# Fitting a helical minibinder to an Alcanivorax copper-binding protein

How does a small helical protein hold on to a surface where grease and charge sit side by side? The site on this copper-binding protein from Alcanivorax sp. mixes phenylalanines, leucines and methionines with aspartates and arginines. A partner has to cover the nonpolar patches without stranding a charge or crowding a neighbor.

The target sequence: MFVNLFFLVQPSEAHGILPDEIPMAAGTALRDHGNLPSRTAVFSDHWTPNALTVDQGQALILALDNASPEWHLFALVDDVALRDQNLIHQLMPDLRKDYPNTRLSEPGTTVQIPWRFDMAGQYTVHCVRADHQQHSPVLTITVHPISPH

The starting binder, 63 residues long: QKKKKKIKKEIIEIKEDMIEMLLIQMQYYRRQNGSDKINKKIIKKMKPLEIILKILKRIVKKQ

Predicted structure:
Amino acid sequence: MFVNLFFLVQPSEAHGILPDEIPMAAGTALRDHGNLPSRTAVFSDHWTPNALTVDQGQALILALDNASPEWHLFALVDDVALRDQNLIHQLMPDLRKDYPNTRLSEPGTTVQIPWRFDMAGQYTVHCVRADHQQHSPVLTITVHPISPH
Amino acid sequence: QKKKKKIKKEIIEIKEDMIEMLLIQMQYYRRQNGSDKINKKIIKKMKPLEIILKILKRIVKKQ
């Protein structure tokens, strides 16, 4: 019960009181990402690479380089979260703000999503800008169940 | 005039922070309980915020 009081929205400071780990649809968002390894994907008119494979439980920094001429809202999601975030940004197309799983990326910048992939399955990175949702190239992230060496 | 414009922009930022927290609550609750029920509940909460944001952004834009 007391943990839920820290999720109450406060003016301009709401993100500063979030827990260090936030369970979300595609895994767990990490606030403290000290010495985590990075995995990089470059966005232009497509993702390079357009697919990544990680092991279940791996923690890393997903580094997304916007080599396109447009700003993007890159969101790390599963299918249901994508549907929900697409709807949110259709209703509010002027939202230009980071979330734990989402980064506002200006042209020529690299944004970072520190993340632990707790659950095996397939997840994706999309631009959730309302005007990009039909055309956004997809980065696919496959999370394999823990494999014995 | 500058002060009123700054206050209106701060109010817009506050409403966007509230939407951020609702988004987080939506994915957090769904991970524990399921997605379809929570989507409808969250969407109903977001419609008033969307209306308020559109009005405020229109007012700031007209300056």
């Amino acid at each position: 019960m007391f943990v839920n009081l820290f999720f109450l929205v406060q003016p301009s400071e709401a993100h500063g009181i979030l827990p260090d780990e936030i369970p979300m649809a595609a895994g767990t968002a990490l606030r403290d990402h000290g010495n985590l390894p990075s995995r990089t994907a470059v966005f232009s008119d497509h993702w390079t690479p357009n697919a990544l494979t990680v092991d279940q439980g791996q923690a890393l920094i997903l580094a997304l380089d916007n080599a396109s001429p447009e700003w993007h809202l890159f969101a790390l999601v599963d299918d249901v979260a994508l549907r929900d975030q697409n709807l949110i940004h259709q209703l509010m197309p002027d939202l230009r703000k980071d979330y734990p799983n989402t980064r506002l990326s200006e042209p020529g910048t690299t944004v970072q999503i520190p993340w632990r992939f707790d659950m095996a399955g397939q997840y994706t990175v999309h631009c959730v800008r309302a005007d990009h949702q039909q055309h956004s190239p997809v980065l696919t992230i496959t999370v394999h169940p823990i494999s014995p060496h | 005039q500058k002060k009123k414009k700054k206050i209106k922009k701060e109010i817009i930022e506050i409403k966007e922070d509230m939407i951020e927290m609702l988004l987080i609550q939506m994915q957090y609750y769904r991970r524990q309980n399921g997605s379809d029920k929570i989507n409808k509940k969250i969407i109903k909460k977001m419609k008033p915020l969307e209306i308020i944001l559109k009005i405020l952004k229109r007012i700031v834009k007209k300056q």

All structures and binding effects here come from computer prediction, not from bench experiments. Every substitution is made in the binder, and each mutant is built on and compared with the current lead, the best design so far. At first that is the starting binder, which cannot be placed on the target with confidence.

## The middle and end of helix 1, with part of helix 2

With Glu16 to Arg, the binder's predicted hold on the target loosens. The substitution reverses a charge in helix 1, but neither version docks reliably, so there are no contacts to explain the loss.

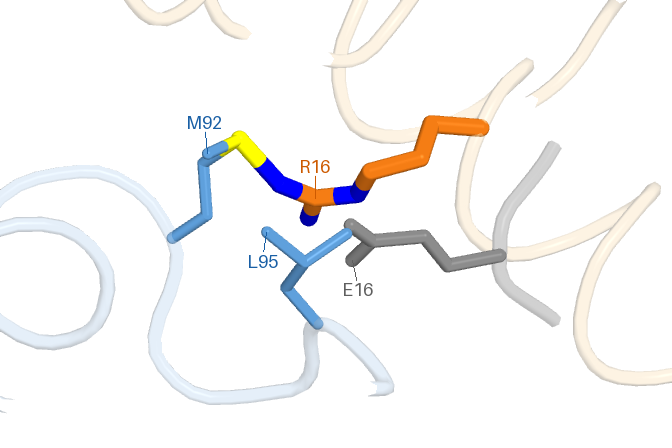
Glu16 to Arg near the target's Met92 and Leu95, with the old binder laid onto the new pose, the old side chain gray, the new one orange and target residues blue. The close-ups each come from a single predicted structure, whose polar contacts are dashed; the text counts only contacts that most of the models share.

Predicted affinity after Arg31 to Lys is reduced. Lysine keeps the positive charge at this end of helix 1 while giving up arginine's flat, hydrogen-bonding guanidinium group. With the pose still uncertain, we cannot tell whether that is what matters.

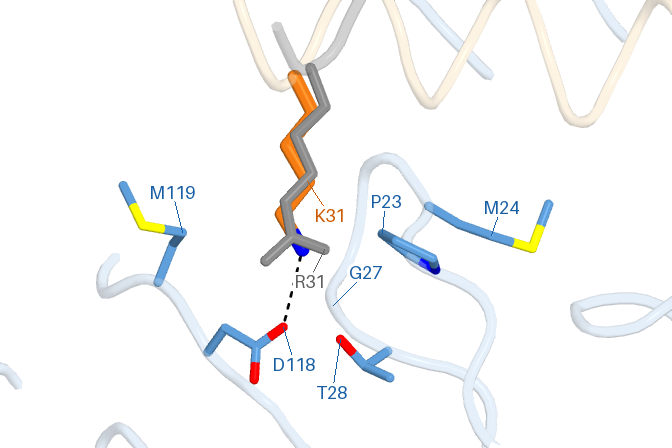
Arg31 to Lys, with the target's Pro23, Met24, Thr28 and Asp118.

Bearing Ile19 to Trp, Met21 to Phe and Arg31 to Val, the binder is expected to bind less strongly. Helix 1 gains two aromatic rings and loses a charge, yet finds no definite seat. The loss cannot be assigned to any one substitution.

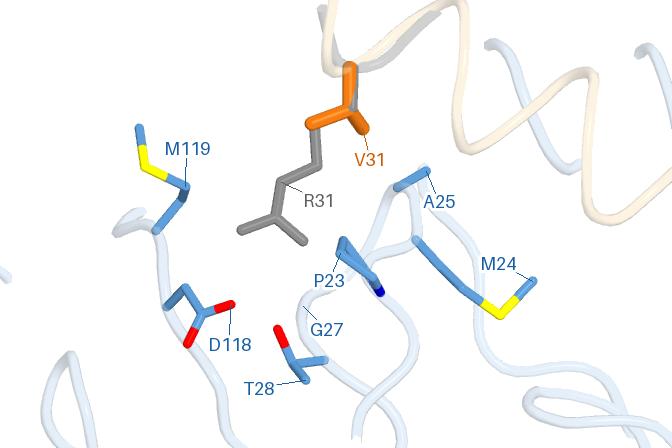
Arg31 to Val, with the target's Pro23, Met24, Ala25 and Asp118.

Arg31 to Tyr also falls short of the current lead in predicted affinity. A neutral ring with a hydroxyl leaves the placement as unresolved as before.

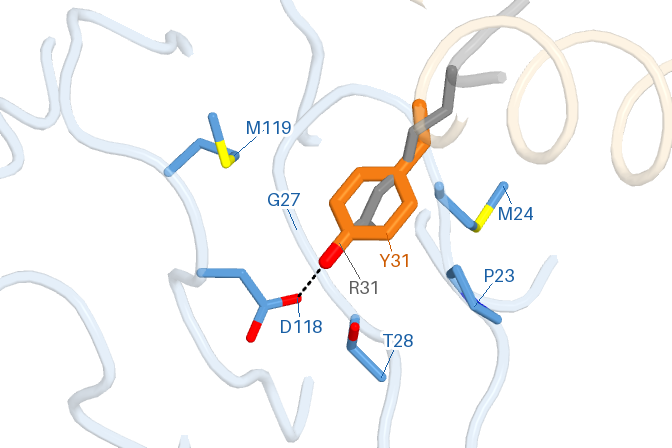
Arg31 to Tyr, with the target's Pro23, Met24, Asp118 and Met119.

With Ile24 to Tyr, Met46 to Asp and Glu50 to Lys, the modelled grip weakens. Helix 1 gains a ring, while helix 2 takes a new negative charge and a charge reversal. No trustworthy pose emerges to separate their effects.

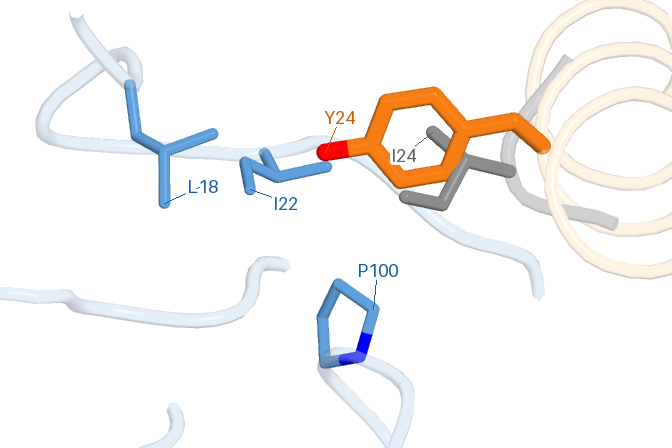
Ile24 to Tyr, with the target's Leu18, Ile22 and Pro100.

Computed affinity after Glu16 to Ser is lower. Serine removes the charge and is a poorer helix former than glutamate, but with no settled pose the cause stays open. The starting binder remains the current lead.

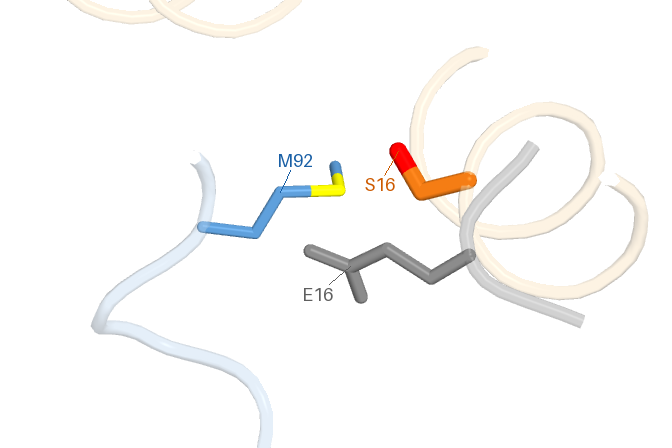
Glu16 to Ser near the target's Met92, with the old binder laid onto the new pose.

## Position 38 and the stretch from 7 to 21

Bearing Ile38 to Lys, the binder is predicted to bind more strongly, and this mutant becomes the current lead. The complex now has a pose we can read, although Lys38, near the start of helix 2, makes no lasting contact with the target. The benefit is presumably indirect. Replacing an exposed greasy side chain with a charged one may favor a single orientation.

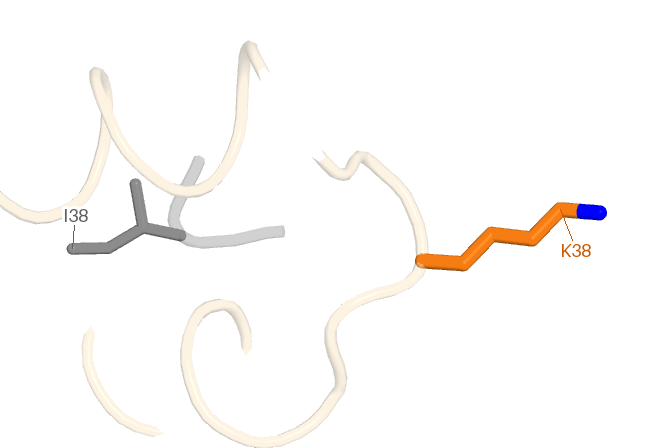
Ile38 to Lys, with the old binder laid onto the new pose and no target residue close enough to draw.

Met21 to Phe roughly retains the predicted affinity of the current lead and is not kept. The methionine rests on the target's Ala14, whereas the ring lies against Leu5, Phe6 and Val9. Elsewhere, binder Ile19 picks up target Ile88, while binder Glu20 loses its salt bridge to target Lys97 and binder Arg30 escapes the like charge of target Arg83. These changes may cancel, and either nonpolar side chain seems acceptable at 21.

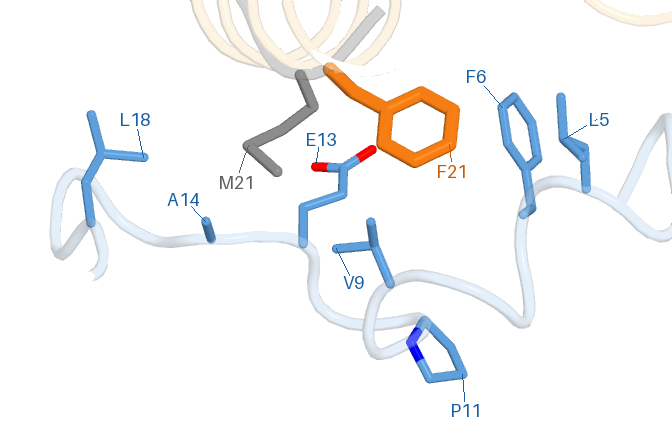
Met21 to Phe, with the target's Leu5, Phe6, Val9 and Ala14.

With Glu20 to Asp, the predicted hold slackens. Glu20 pairs with the target's Lys97 and leans on Tyr99, and with aspartate the pose becomes uncertain. The charge is the same, so the likelier problem is that aspartate offers the tyrosine less nonpolar surface and sits less comfortably in a helix.

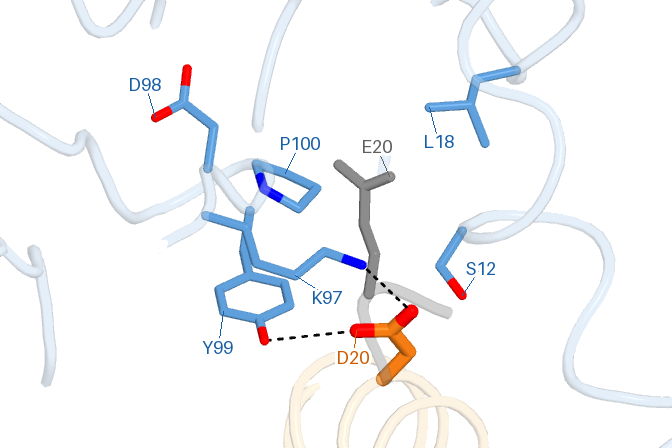
Glu20 to Asp, with the target's Leu18, Lys97, Tyr99 and Pro100.

Predicted affinity after Ile7 to Lys is essentially unchanged, so Ile7 stays. Neither side chain engages the target, and binder Met21 merely trades target Ala14 for Gln10. This is the same chemical swap as at position 38, so its value evidently depends on where it is made.

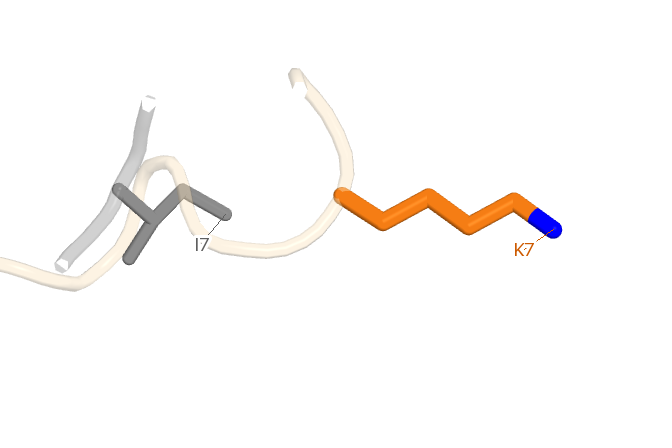
Ile7 to Lys, with the old binder laid onto the new pose and no target residue within drawing range.

## Along helix 1, from 17 to 29

Bearing Tyr29 to His, the binder is computed to bind more strongly, and the substitution is carried forward. Neither ring holds a steady contact with the target, but the pose shifts. Binder Arg30 leaves the repulsive neighborhood of target Arg83 and forms a salt bridge with Asp78. The binder's loop residue Asp36 now pairs with that same Arg83 and packs against target Val80.

In exchange, binder Met21 lets go of target Ala14, and binder Met26 of target Asp84. Better matching of charges plausibly explains the gain, though the contacts do not show why histidine prompts the move.

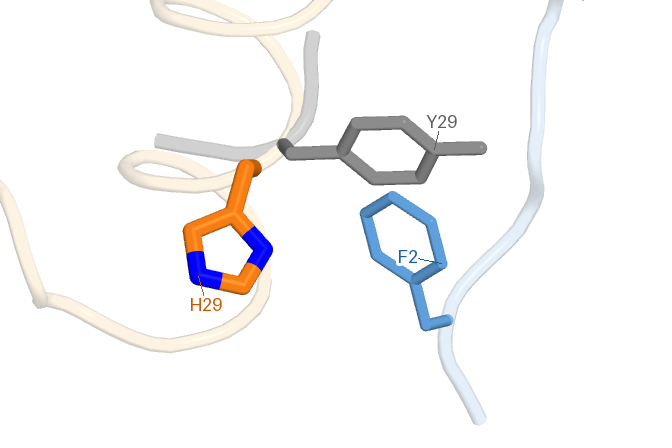
Tyr29 to His, with the target's Phe2.

Asp17 to Lys leaves predicted affinity far below that of the current lead. Asp17 packs against the target's His15, hydrogen-bonds to its backbone and forms a salt bridge with Lys97. With lysine, the binder no longer docks convincingly. The reversal probably costs the hydrogen bond and also sets a positive charge against a basic loop.

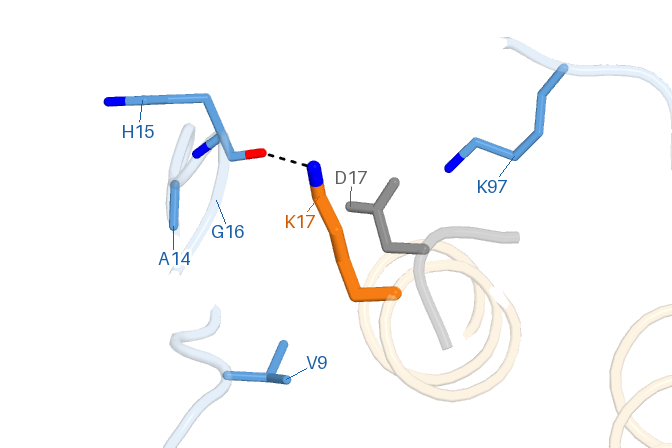
Asp17 to Lys, with the target's Ala14, His15 and Lys97.

With Met21 to Lys, the modelled hold loosens sharply. Met21 now lies against the target's Phe6, and the mutant has no dependable pose. Lysine is similarly long and flexible, but its charged tip is costly to bury. Since phenylalanine is tolerated here, the position appears to care more about nonpolar character than exact shape.

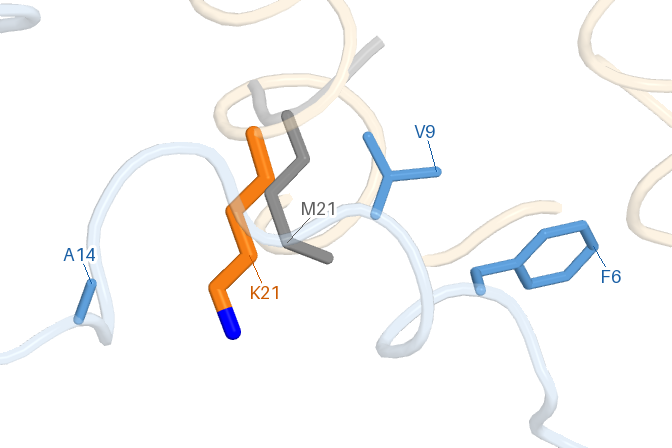
Met21 to Lys, with the target's Phe6, Val9 and Ala14.

Predicted affinity after Leu23 to Phe is improved, giving a new current lead. Leucine touches the target's Gln85, Ile88 and Tyr99. Phenylalanine keeps those partners and also reaches the target's Met24 and Asn101, which suggests that the broader ring fills space leucine leaves empty.

Nearby, binder Ile24 gains target Met24, and binder Met26 settles on target Asp84 and Ile88. The improvement comes even though binder Asp17 loses its salt bridge to target Lys97 and binder Gln27 loses its packing against target Ala25 and Ala81.

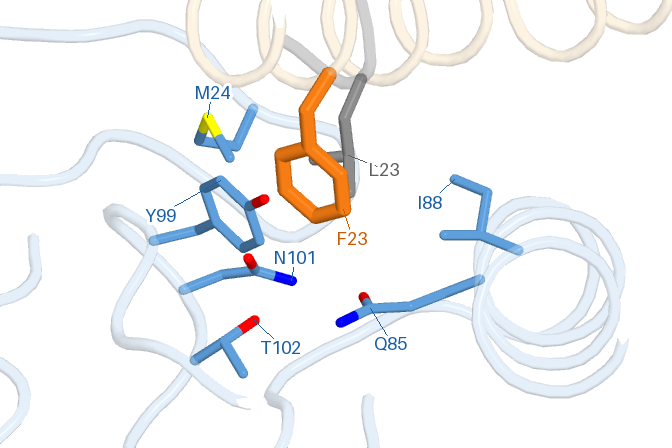
Leu23 to Phe, with the target's Met24, Gln85, Ile88, Tyr99 and Asn101.

## Around the connecting loop and across both helices

Bearing Arg31 to His, the binder is predicted to bind less strongly. In the current lead, Arg31 packs against the target's Pro23, Met24 and Met119, hydrogen-bonds to Thr28 and the backbone of Met24 and Gly27, and forms a salt bridge with Asp118. The shorter, mostly neutral histidine keeps none of these in this mutant.

Binder Phe23 also loses target Asn101, and binder Ile24 loses target Met24. Binder Arg30 finds a salt bridge with target Asp78 and binder Gln27 regains target Ala25, but that is apparently too little compensation. Arg31 stays.

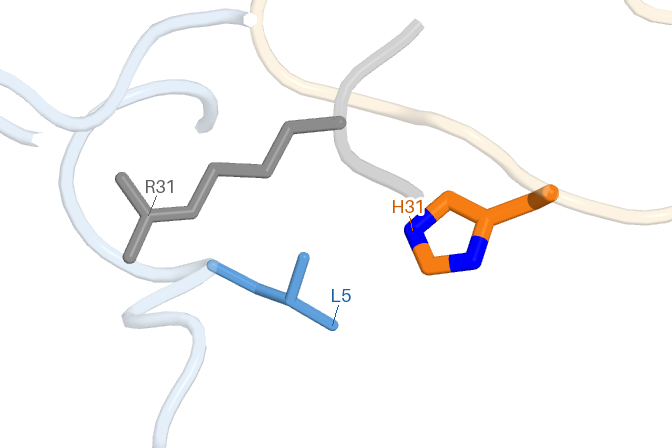
Arg31 to His near the target's Leu5, with the old binder laid onto the new pose.

Asn39 to Tyr diminishes predicted affinity greatly against the current lead. Asn39, early in helix 2, hydrogen-bonds to the target's Asp84, and with tyrosine the placement becomes unreliable. A small amide suits that close approach. The bulky ring probably carries its hydroxyl too far out and crowds the opposing helix.

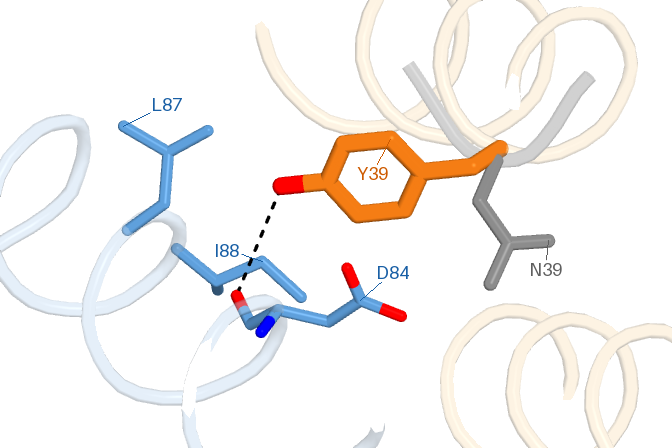
Asn39 to Tyr, with the target's Asp84, Leu87 and Ile88.

With Glu20 to Leu, Arg31 to His and Glu50 to Met, the predicted hold tightens, and all three enter the current lead. Glu50 sits on the target's Met92, close to the like charge of Asp94. Methionine removes that repulsion and spreads over Ile88, Leu91 and Met92. Leu20 gives up the glutamate's contact with target Leu18 but stays on Tyr99, now with a fully nonpolar side chain.

This time His31 does engage, packing against the target's Pro23, Met24, Gly27 and Met119 and hydrogen-bonding to Asp118. Elsewhere, binder Glu16 and Asp17 meet target Arg96, the latter through a salt bridge, and binder Met21 regains target Ala14. Binder Ile24 and Met26 lose target Met24 and Ile88, respectively.

Because histidine alone is predicted to weaken binding, the gain probably involves one or both of the glutamate replacements, which may seat the binder so that His31 can reach. Neither is tested alone.

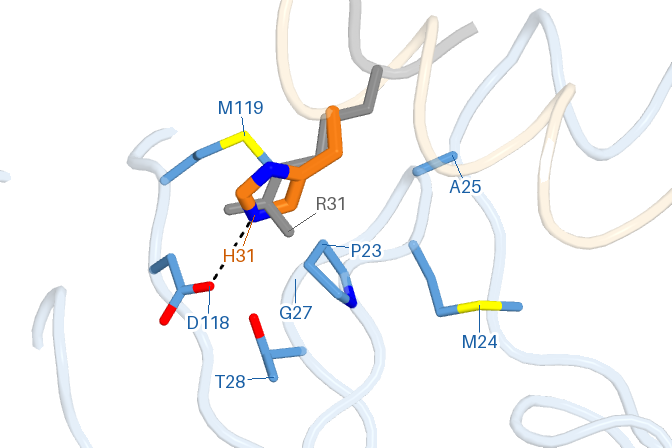
Arg31 to His, with the target's Pro23, Met24, Gly27, Asp118 and Met119.

Computed affinity after Met21 to Gly, Gln25 to Glu and Ile42 to Pro is much reduced. Glycine abandons methionine's contacts with the target's Phe6 and Ala14. Gln25 lies on target Val3 and Phe7, whereas glutamate only grazes Phe6. Position 42 has no steady target contact either way, but proline is likely to disturb helix 2.

The pose shifts, and binder Asp17 leaves target His15 and Arg96 for Lys97. Lost packing, a charge beside a greasy patch and weakened helices could all contribute.

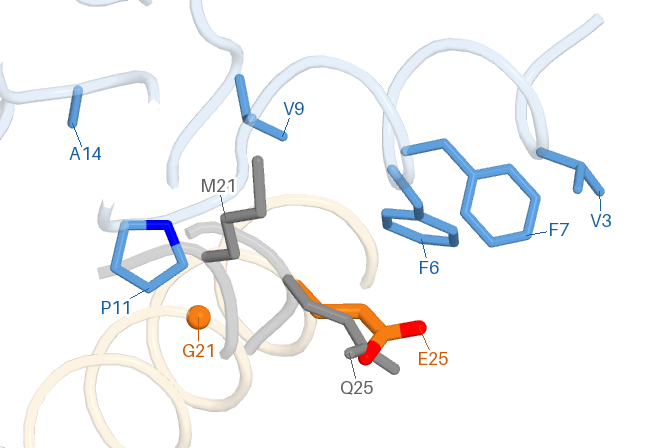
Met21 to Gly and Gln25 to Glu, with the target's Val3, Phe6, Phe7 and Ala14.

Bearing Phe23 to Leu, Ile24 to Gln and Met46 to Ile, the binder is expected to bind far less strongly. In the current lead, Phe23 fills the space around the target's Ile88 and Tyr99, Ile24 covers Ile22 and Pro100, and Met46 rests on Ile88. The mutant has no clear pose. Reverting position 23 undoes an earlier gain, but the polar glutamine and the stiffer, branched isoleucine may share the blame.

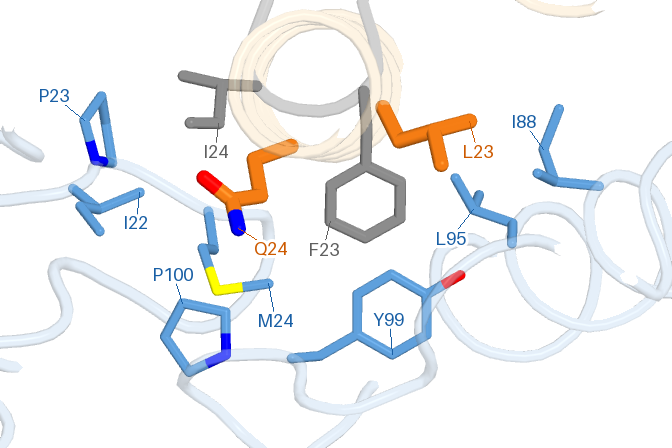
Phe23 to Leu and Ile24 to Gln, with the target's Ile22, Met24, Ile88, Tyr99 and Pro100.

## The whole interface

The best design carries Glu20 to Leu, Leu23 to Phe, Tyr29 to His, Arg31 to His, Ile38 to Lys and Glu50 to Met. It docks confidently and is predicted to bind far better than the starting binder.

Its sequence: QKKKKKIKKEIIEIKEDMILMLFIQMQYHRHQNGSDKKNKKIIKKMKPLMIILKILKRIVKKQ

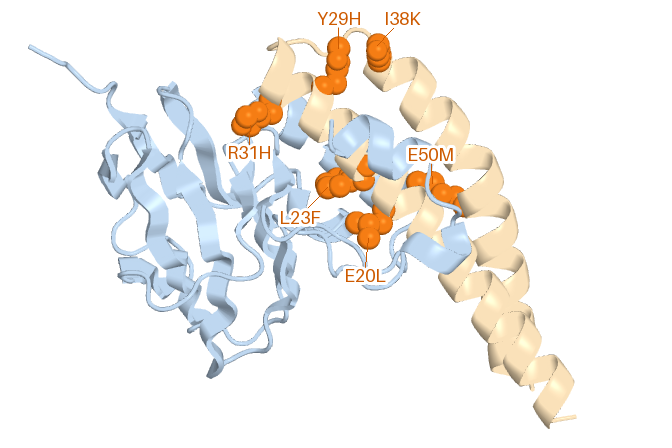
The final complex, with the target pale blue, the binder pale orange and the side chains that differ from the start as orange spheres.

The predictions favor a nonpolar center on helix 1. Binder position 23 does better with phenylalanine than leucine against the target's Met24, Ile88 and Tyr99, and position 21 takes methionine or phenylalanine beside target Phe6. Binder Leu20 and Ile24 extend that surface over target Tyr99 and Pro100, while binder Met46 and Met50 on helix 2 cover the target's Ile88 to Met92 stretch. Support for those flanking choices comes from contacts and grouped substitutions.

Around the center, the predictions favor matched polar partners: binder Asp17 with target His15 and Arg96, binder Arg30 with target Asp78 and Asp79, binder Asp36 with target Arg83, and binder Asn39 with target Asp84. Position 31 suits a side chain that can both pack and bond to target Asp118, which arginine does and histidine does only in some settings. His29 and Lys38 are favored despite making no steady contact.

The predictions argue against lysine at 17 or 21, aspartate at 20 and a bulky ring at 39. More tentatively, they discourage an acid at 50, next to the target's Asp94, and glycine or proline within the helices.